Changes to a minibinder against a Methanobacterium MoaD family protein

The starting design was a three-helix minibinder of 87 residues, set against a MoaD family protein from Methanobacterium mainly through its first two helices and the loops following them.

Target sequence: MQKVEVKFLTRFIDITGEKTTTIEDAGDISQLIEALCEKYDETFRDVLLDEDGTVRDYLKVMVNGEDIRDLDGTETKLNDGDEIVMFQTIAGG

Starting design: PSERERRRREFLRAANRVLEGYWNRMYGPLRGRISPAEAAAFERLEASMAEILRRNPGVLPFAEAPDADFDALRAAYHRFLDELRAQ

Computed backbone of the complex, before any changes:
Amino acid sequence: MQKVEVKFLTRFIDITGEKTTTIEDAGDISQLIEALCEKYDETFRDVLLDEDGTVRDYLKVMVNGEDIRDLDGTETKLNDGDEIVMFQTIAGG
Amino acid sequence: PSERERRRREFLRAANRVLEGYWNRMYGPLRGRISPAEAAAFERLEASMAEILRRNPGVLPFAEAPDADFDALRAAYHRFLDELRAQ
Repeated sequence: MQKVEVKFLTRFIDITGEKTTTIEDAGDISQLIEALCEKYDETFRDVLLDEDGTVRDYLKVMVNGEDIRDLDGTETKLNDGDEIVMFQTIAGG
Repeated sequence: PSERERRRREFLRAANRVLEGYWNRMYGPLRGRISPAEAAAFERLEASMAEILRRNPGVLPFAEAPDADFDALRAAYHRFLDELRAQ
């Protein structure tokens, strides 16, 4: 059983109403996103992902301090005890 | 893009280069390399950004915020810098 901690900042705090949550049994970021959408609100996906299924350029999703864009994107594998952080940067485009 | 939008994007990119260092120390590869005073200042800026986003649920990214909200963001960023200098 994998347990990962997700920390929410900026816009994501308002969407979820929480600063942190724990998600079990998500094998990669894509599965984590599905779990979060099921837990909170279906609009979670639309806020986070563009039409190509890529994290929007003004948002960051980090695994253990590393941006998933520098890893395998939404296919980045997750391990027990991983820490995910989601937030909106001030720059875009 | 309009000249207004271009100038906003330039400001935001410059500010982001500064802020990227702080979120790396708050949440990223350099976590823990931030003083409590710096962390508190950054958290106040984050709170200001969150408030602006709450008022503008359809406005993403910040470059597209109404003038008053963008001015508030700019003021919050300068206040953040001032707090750091007061160290």

The binder's Leu12, Asn16, Leu19, Met49 and Phe62 gathered around Ile90, near the target's C terminus. Further along helix 1, Trp23 and Tyr27 rested on target Phe87 and Leu9, respectively, while Leu53 of helix 2 lay against target Arg11 and Gln88. Salt bridges joined binder Arg31 to target Glu83 and binder Arg54 to target Asp14. All structures and binding outcomes here were computed, and none was measured.

1. Leu60Gly made the design far more likely to bind, by the model. In the loop after helix 2, the leucine had only grazed target Arg11, Tyr58 and Gln88. Glycine formed backbone hydrogen bonds to target Arg11 and Gln88, the backbone of binder Val59 also bonded to that arginine, and binder Ala15 reached target Ile90. Losing the side chain probably let the loop settle closer. This variant became the running best.

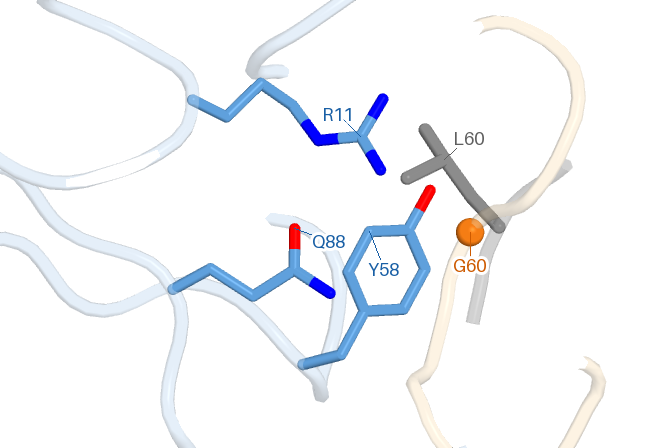
Leu60Gly beside target Arg11, Tyr58 and Gln88, with the old side chain in gray, the new residue in orange and target residues in blue. In every panel, a dashed line is a polar contact in that particular model; the text counts only contacts that most of the models share.

2. His78Tyr came out about level with the running best in the prediction. Neither ring made lasting contact with the target from this helix 3 position, which fits the lack of effect. His78 stayed.

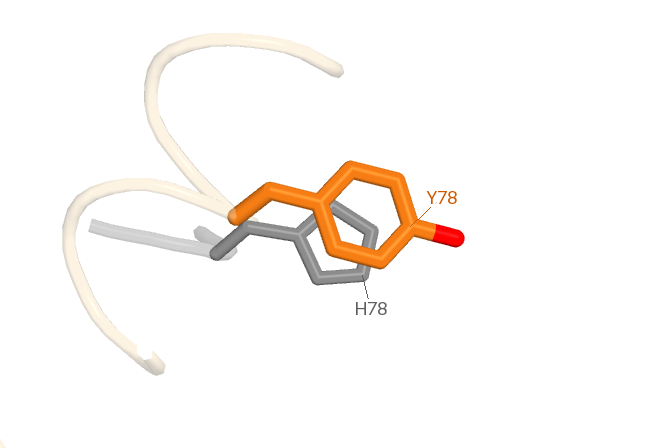
His78Tyr, with no target residue near enough to be drawn.

3. With Ala15Arg + Asn16Glu + Arg31Met, the design fell behind in the prediction, and the changes were dropped. Arg15 lost the alanine's contact with target Ile90, and neutral Met31 gave up the salt bridge to target Glu83. Glu16 still lay against target Ile90 and Ala91, but binder Leu73 came away from Ile90. Any of these losses could have mattered, and the changes were not tested separately.

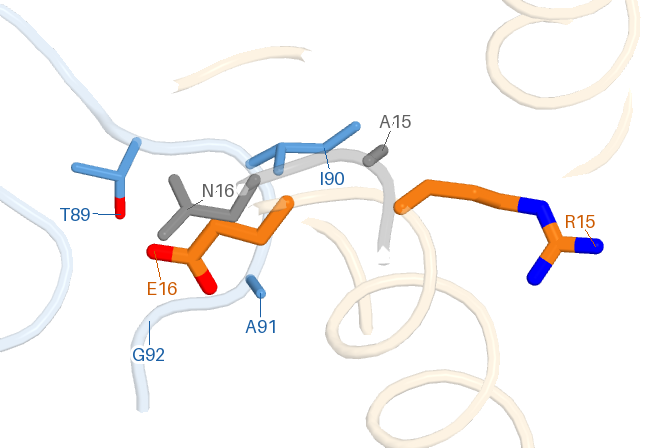
Asn16Glu and Ala15Arg alongside target Thr89, Ile90, Ala91 and Gly92.

4. Leu12Val left the design about as likely to bind, by the model, and was not kept. The shorter side chain still reached target Ile90 from helix 1, and binder Pro61 picked up target Gly92. Either aliphatic residue seemed adequate here.

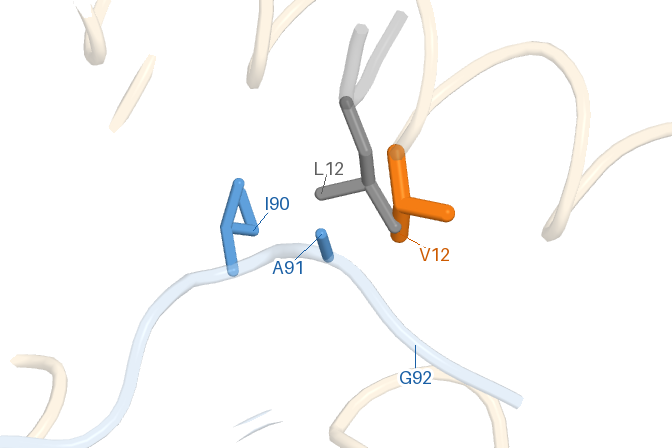
Leu12Val near target Ile90, Ala91 and Gly92.

5. Leu53Trp came out far behind the running best in the prediction. The indole retained the leucine's contacts with target Arg11 and Gln88 and added Thr10 and Thr89. Elsewhere, however, packing was lost between binder Ala15 and target Ile90, binder Arg54 and target Asp14, and binder Pro61 and target Gly93. The bulky ring may have propped helix 2 away and shifted the rest of the interface. Leucine was retained.

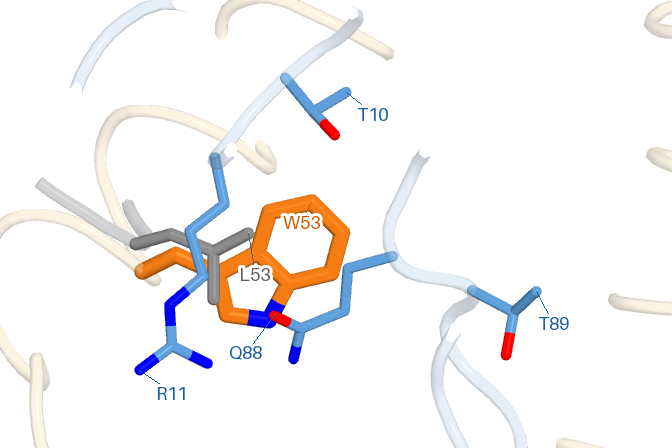
Leu53Trp among target Thr10, Arg11, Gln88 and Thr89.

6. Gly28Asp + Arg31Asn + Phe62Leu made binding much less likely, by the model, and was discarded. Phe62 had stretched along target Gln88, Thr89 and Ile90, whereas leucine reached only Ile90. In the other loop, Asp28 met target Asn64, but Asn31 lacked the salt bridge to target Glu83. Helix 2 also lost packing against target Thr10 and Asp14. The missing ring and charge were both plausible causes, though no single change could be blamed.

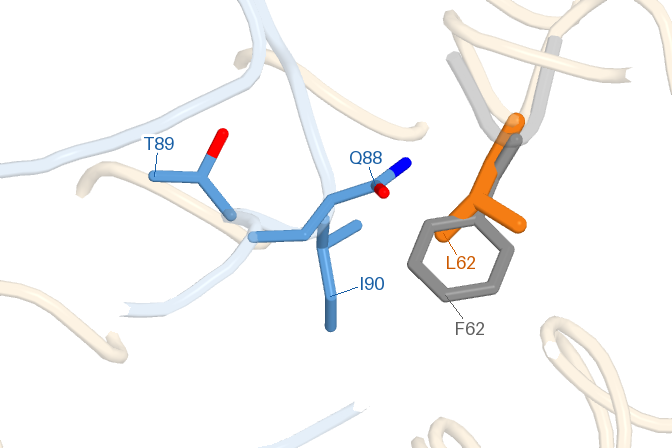
Phe62Leu next to target Gln88, Thr89 and Ile90.

7. Leu19Ile made little difference to the prediction. Both isomers touched target Ile90 from helix 1. Binder Trp23 gained a contact with target Met62 while binder Ala15 lost its own with Ile90, perhaps an even trade. The running best kept Leu19.

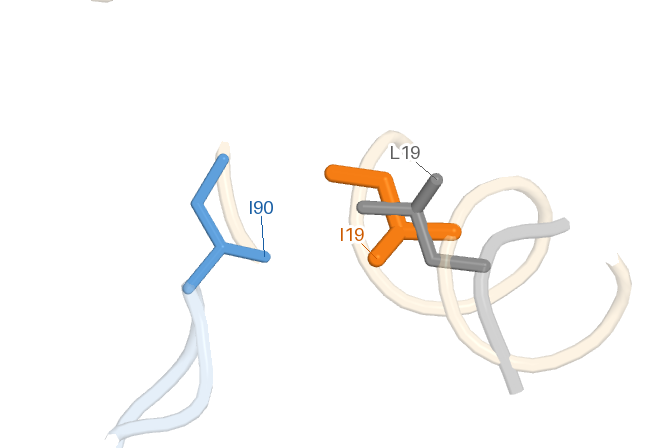
Leu19Ile with target Ile90.

8. Gly60Phe put the design far behind in the prediction and was rejected. The glycine's backbone hydrogen bonds to target Arg11 and Gln88 disappeared, as did the bond from binder Val59 to Arg11. In return, the ring merely brushed target Tyr58 and Gln88. Like the original leucine, it appeared to keep the loop from lying close.

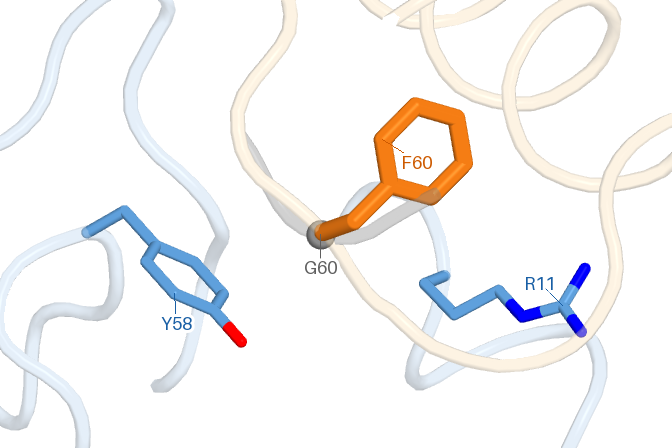
Gly60Phe near target Arg11 and Tyr58.

9. Pro29Lys came out ahead in the prediction and was carried into the running best. In the loop after helix 1, proline had rested against target Gly65, whereas lysine lay along target Glu66. A long, positively charged side chain probably suited this acidic neighbour, although freeing the backbone from proline's ring could also have helped.

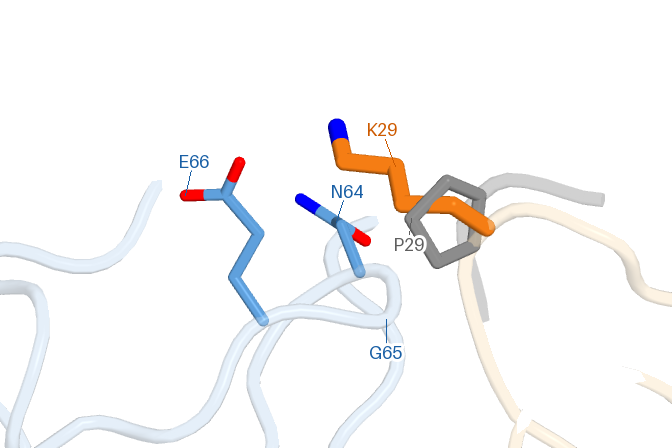
Pro29Lys beside target Asn64, Gly65 and Glu66.

10. Arg9Ala + Glu51Ala + Ala65Val was more likely to bind, by the model, and became the running best. Arg9 on helix 1 had only skimmed target Gly93, and alanine made no persistent contact there. Binder positions 51, on helix 2, and 65, in the following loop, had no steady partner on the target before or after. The contacts did not explain the gain or show which change produced it.

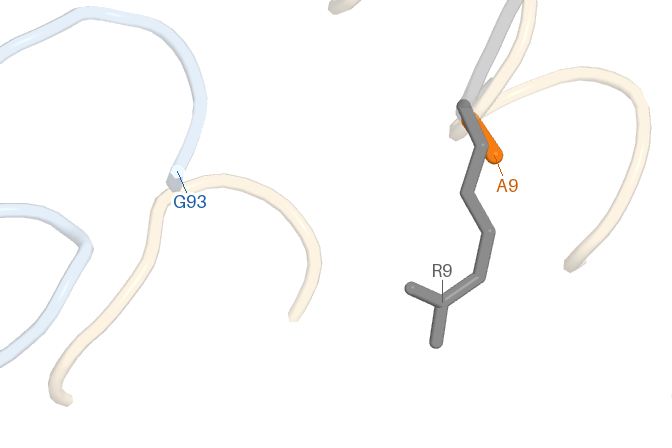
Arg9Ala with target Gly93.

11. Asn16Gln finished roughly even with the running best in the prediction. The longer amide stayed against target Ile90 and Ala91 and added a hydrogen bond to the Ala91 backbone. Such a bond near a chain end may gain little over bonding to water. Asparagine remained.

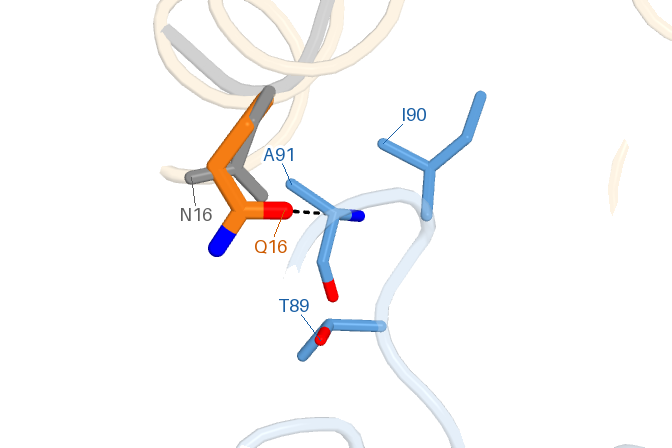
Asn16Gln alongside target Thr89, Ile90 and Ala91.

12. After Gly60Thr, the design was far less likely to bind, by the model, so glycine stayed. Threonine preserved the backbone hydrogen bonds to target Arg11 and Gln88, but the surrounding pattern shifted: target Arg11 lost the backbone of binder Val59 and engaged those of Asn56 and Gly58. The bonds from position 60 were evidently not enough. Since leucine, phenylalanine and threonine all trailed glycine, the loop may need a shape that is hard to adopt with a side chain there.

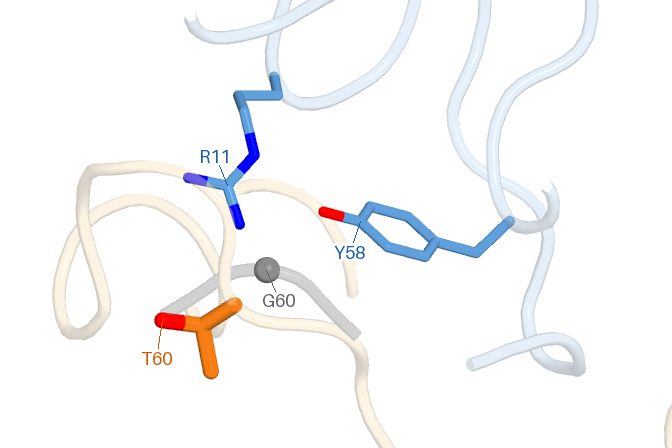
Gly60Thr next to target Arg11 and Tyr58.

13. Leu73Phe came out behind in the prediction and was set aside. Like leucine, the ring reached target Ile90 from helix 3. However, binder Ala15 lost Ile90, binder Gly60 lost its hydrogen bond to target Arg11, and binder Phe62 slipped off target Gln88. The extra volume probably crowded the cluster around Ile90 and disturbed the nearby loop.

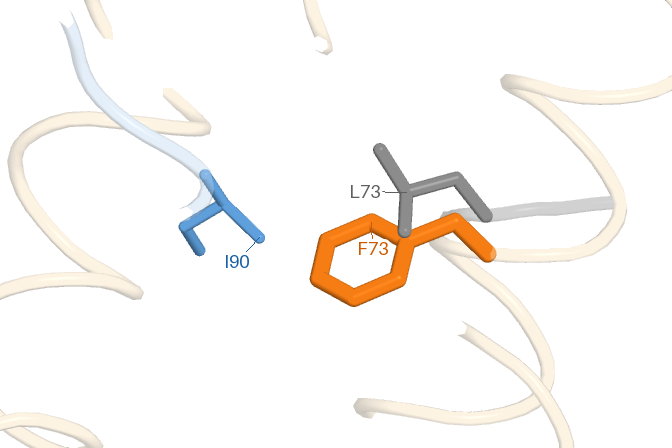
Leu73Phe beside target Ile90.

14. Lys29Arg was about as likely to bind as the running best, by the model. Lysine had by then both lain along target Glu66 and formed a salt bridge with it, and arginine kept the bridge. Binder Tyr27 gained target Phe87, while binder Arg31 lost its bridge to target Glu83. Either positive residue seemed to serve, and lysine was kept.

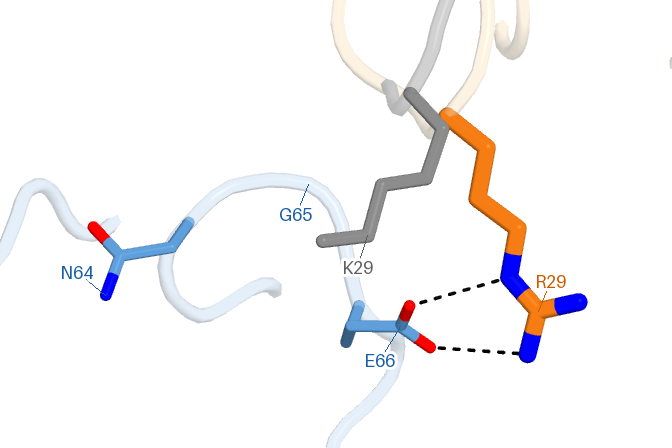
Lys29Arg near target Asn64, Gly65 and Glu66.

15. Arg13Asn + Tyr27Phe + Leu73Phe landed far behind in the prediction and was not adopted. Asn13 just grazed target Ala91, where arginine had made no stable contact. Phe27 held target Leu9 but lost the tyrosine's contact with Val85. Phe73 still touched target Ile90, and the losses at binder Ala15, Gly60 and Phe62 recurred. The drop was larger than with Leu73Phe alone, suggesting a further cost from one or both helix 1 changes.

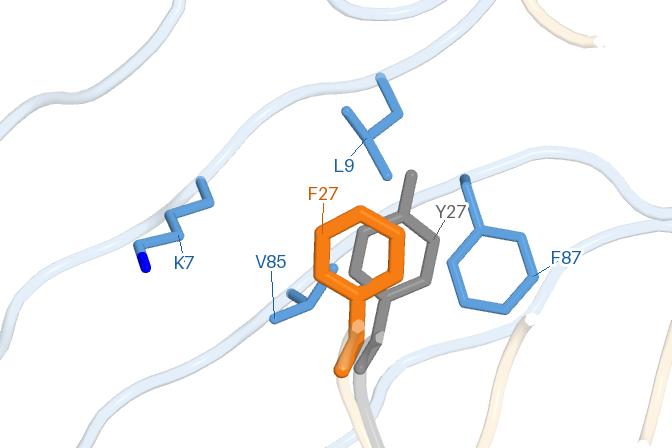
Tyr27Phe among target Lys7, Leu9, Val85 and Phe87.

16. Gly28Asn made the design less likely to bind, by the model, and was dropped. Glycine had only lightly touched target Met62 and Gly65. Asparagine settled against Gly65 and binder Trp23 gained target Val85, but neighbouring binder Lys29 no longer lay along target Glu66. The new side chain may have moved the loop at the lysine's expense.

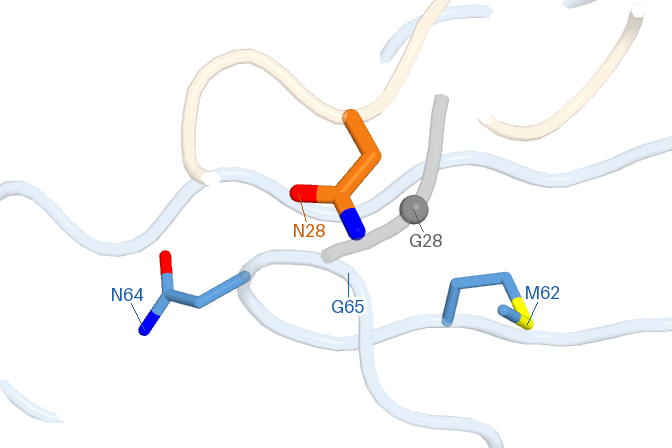
Gly28Asn with target Met62, Asn64 and Gly65.

The best design overall was variant 10, carrying Arg9Ala + Pro29Lys + Glu51Ala + Leu60Gly + Ala65Val. It came out far ahead of the start in the prediction, with a confidently modelled interface.

Final design: PSERERRRAEFLRAANRVLEGYWNRMYGKLRGRISPAEAAAFERLEASMAAILRRNPGVGPFAEVPDADFDALRAAYHRFLDELRAQ

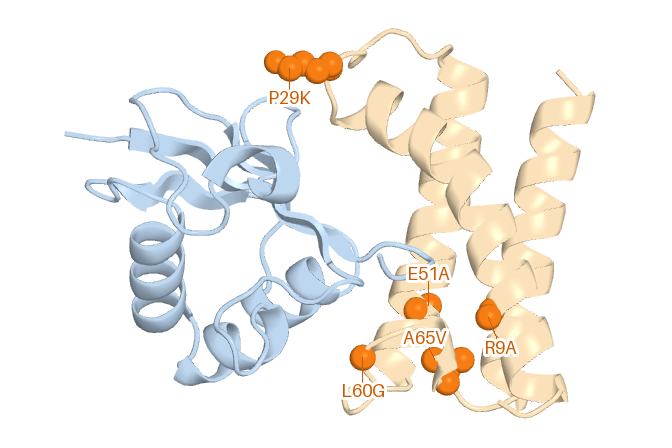
The final complex, with the target in pale blue, the binder in pale orange and side chains that differ from the start as orange spheres.

The predictions favored a binder that surrounds target Ile90 with closely fitted, mostly nonpolar side chains: Leu12, Ala15, Asn16, Leu19, Met49, Phe62 and Leu73. Conservative changes at 12, 16 and 19 were tolerated. Beside this cluster, the binder's aromatic Trp23 and Tyr27 covered target Phe87, Thr89, Leu9 and Val85. The clearest preference was for glycine at binder position 60, in a loop whose backbone bonded to target Arg11 and Gln88.

The favored design also met target Glu66, Glu83 and Asp14 with positive side chains at binder positions 29, 31 and 54, though only 29 was tested alone. The predictions argued against a side chain at 60, larger aromatic rings in place of Leu53 or Leu73, and asparagine at 28. Enlarging Ala15, neutralizing Arg31, shrinking Phe62 and removing the Tyr27 hydroxyl were suspect too, but appeared only in combinations. Overall, the model favored a close fit that preserved neighbouring contacts over bulk that added local ones.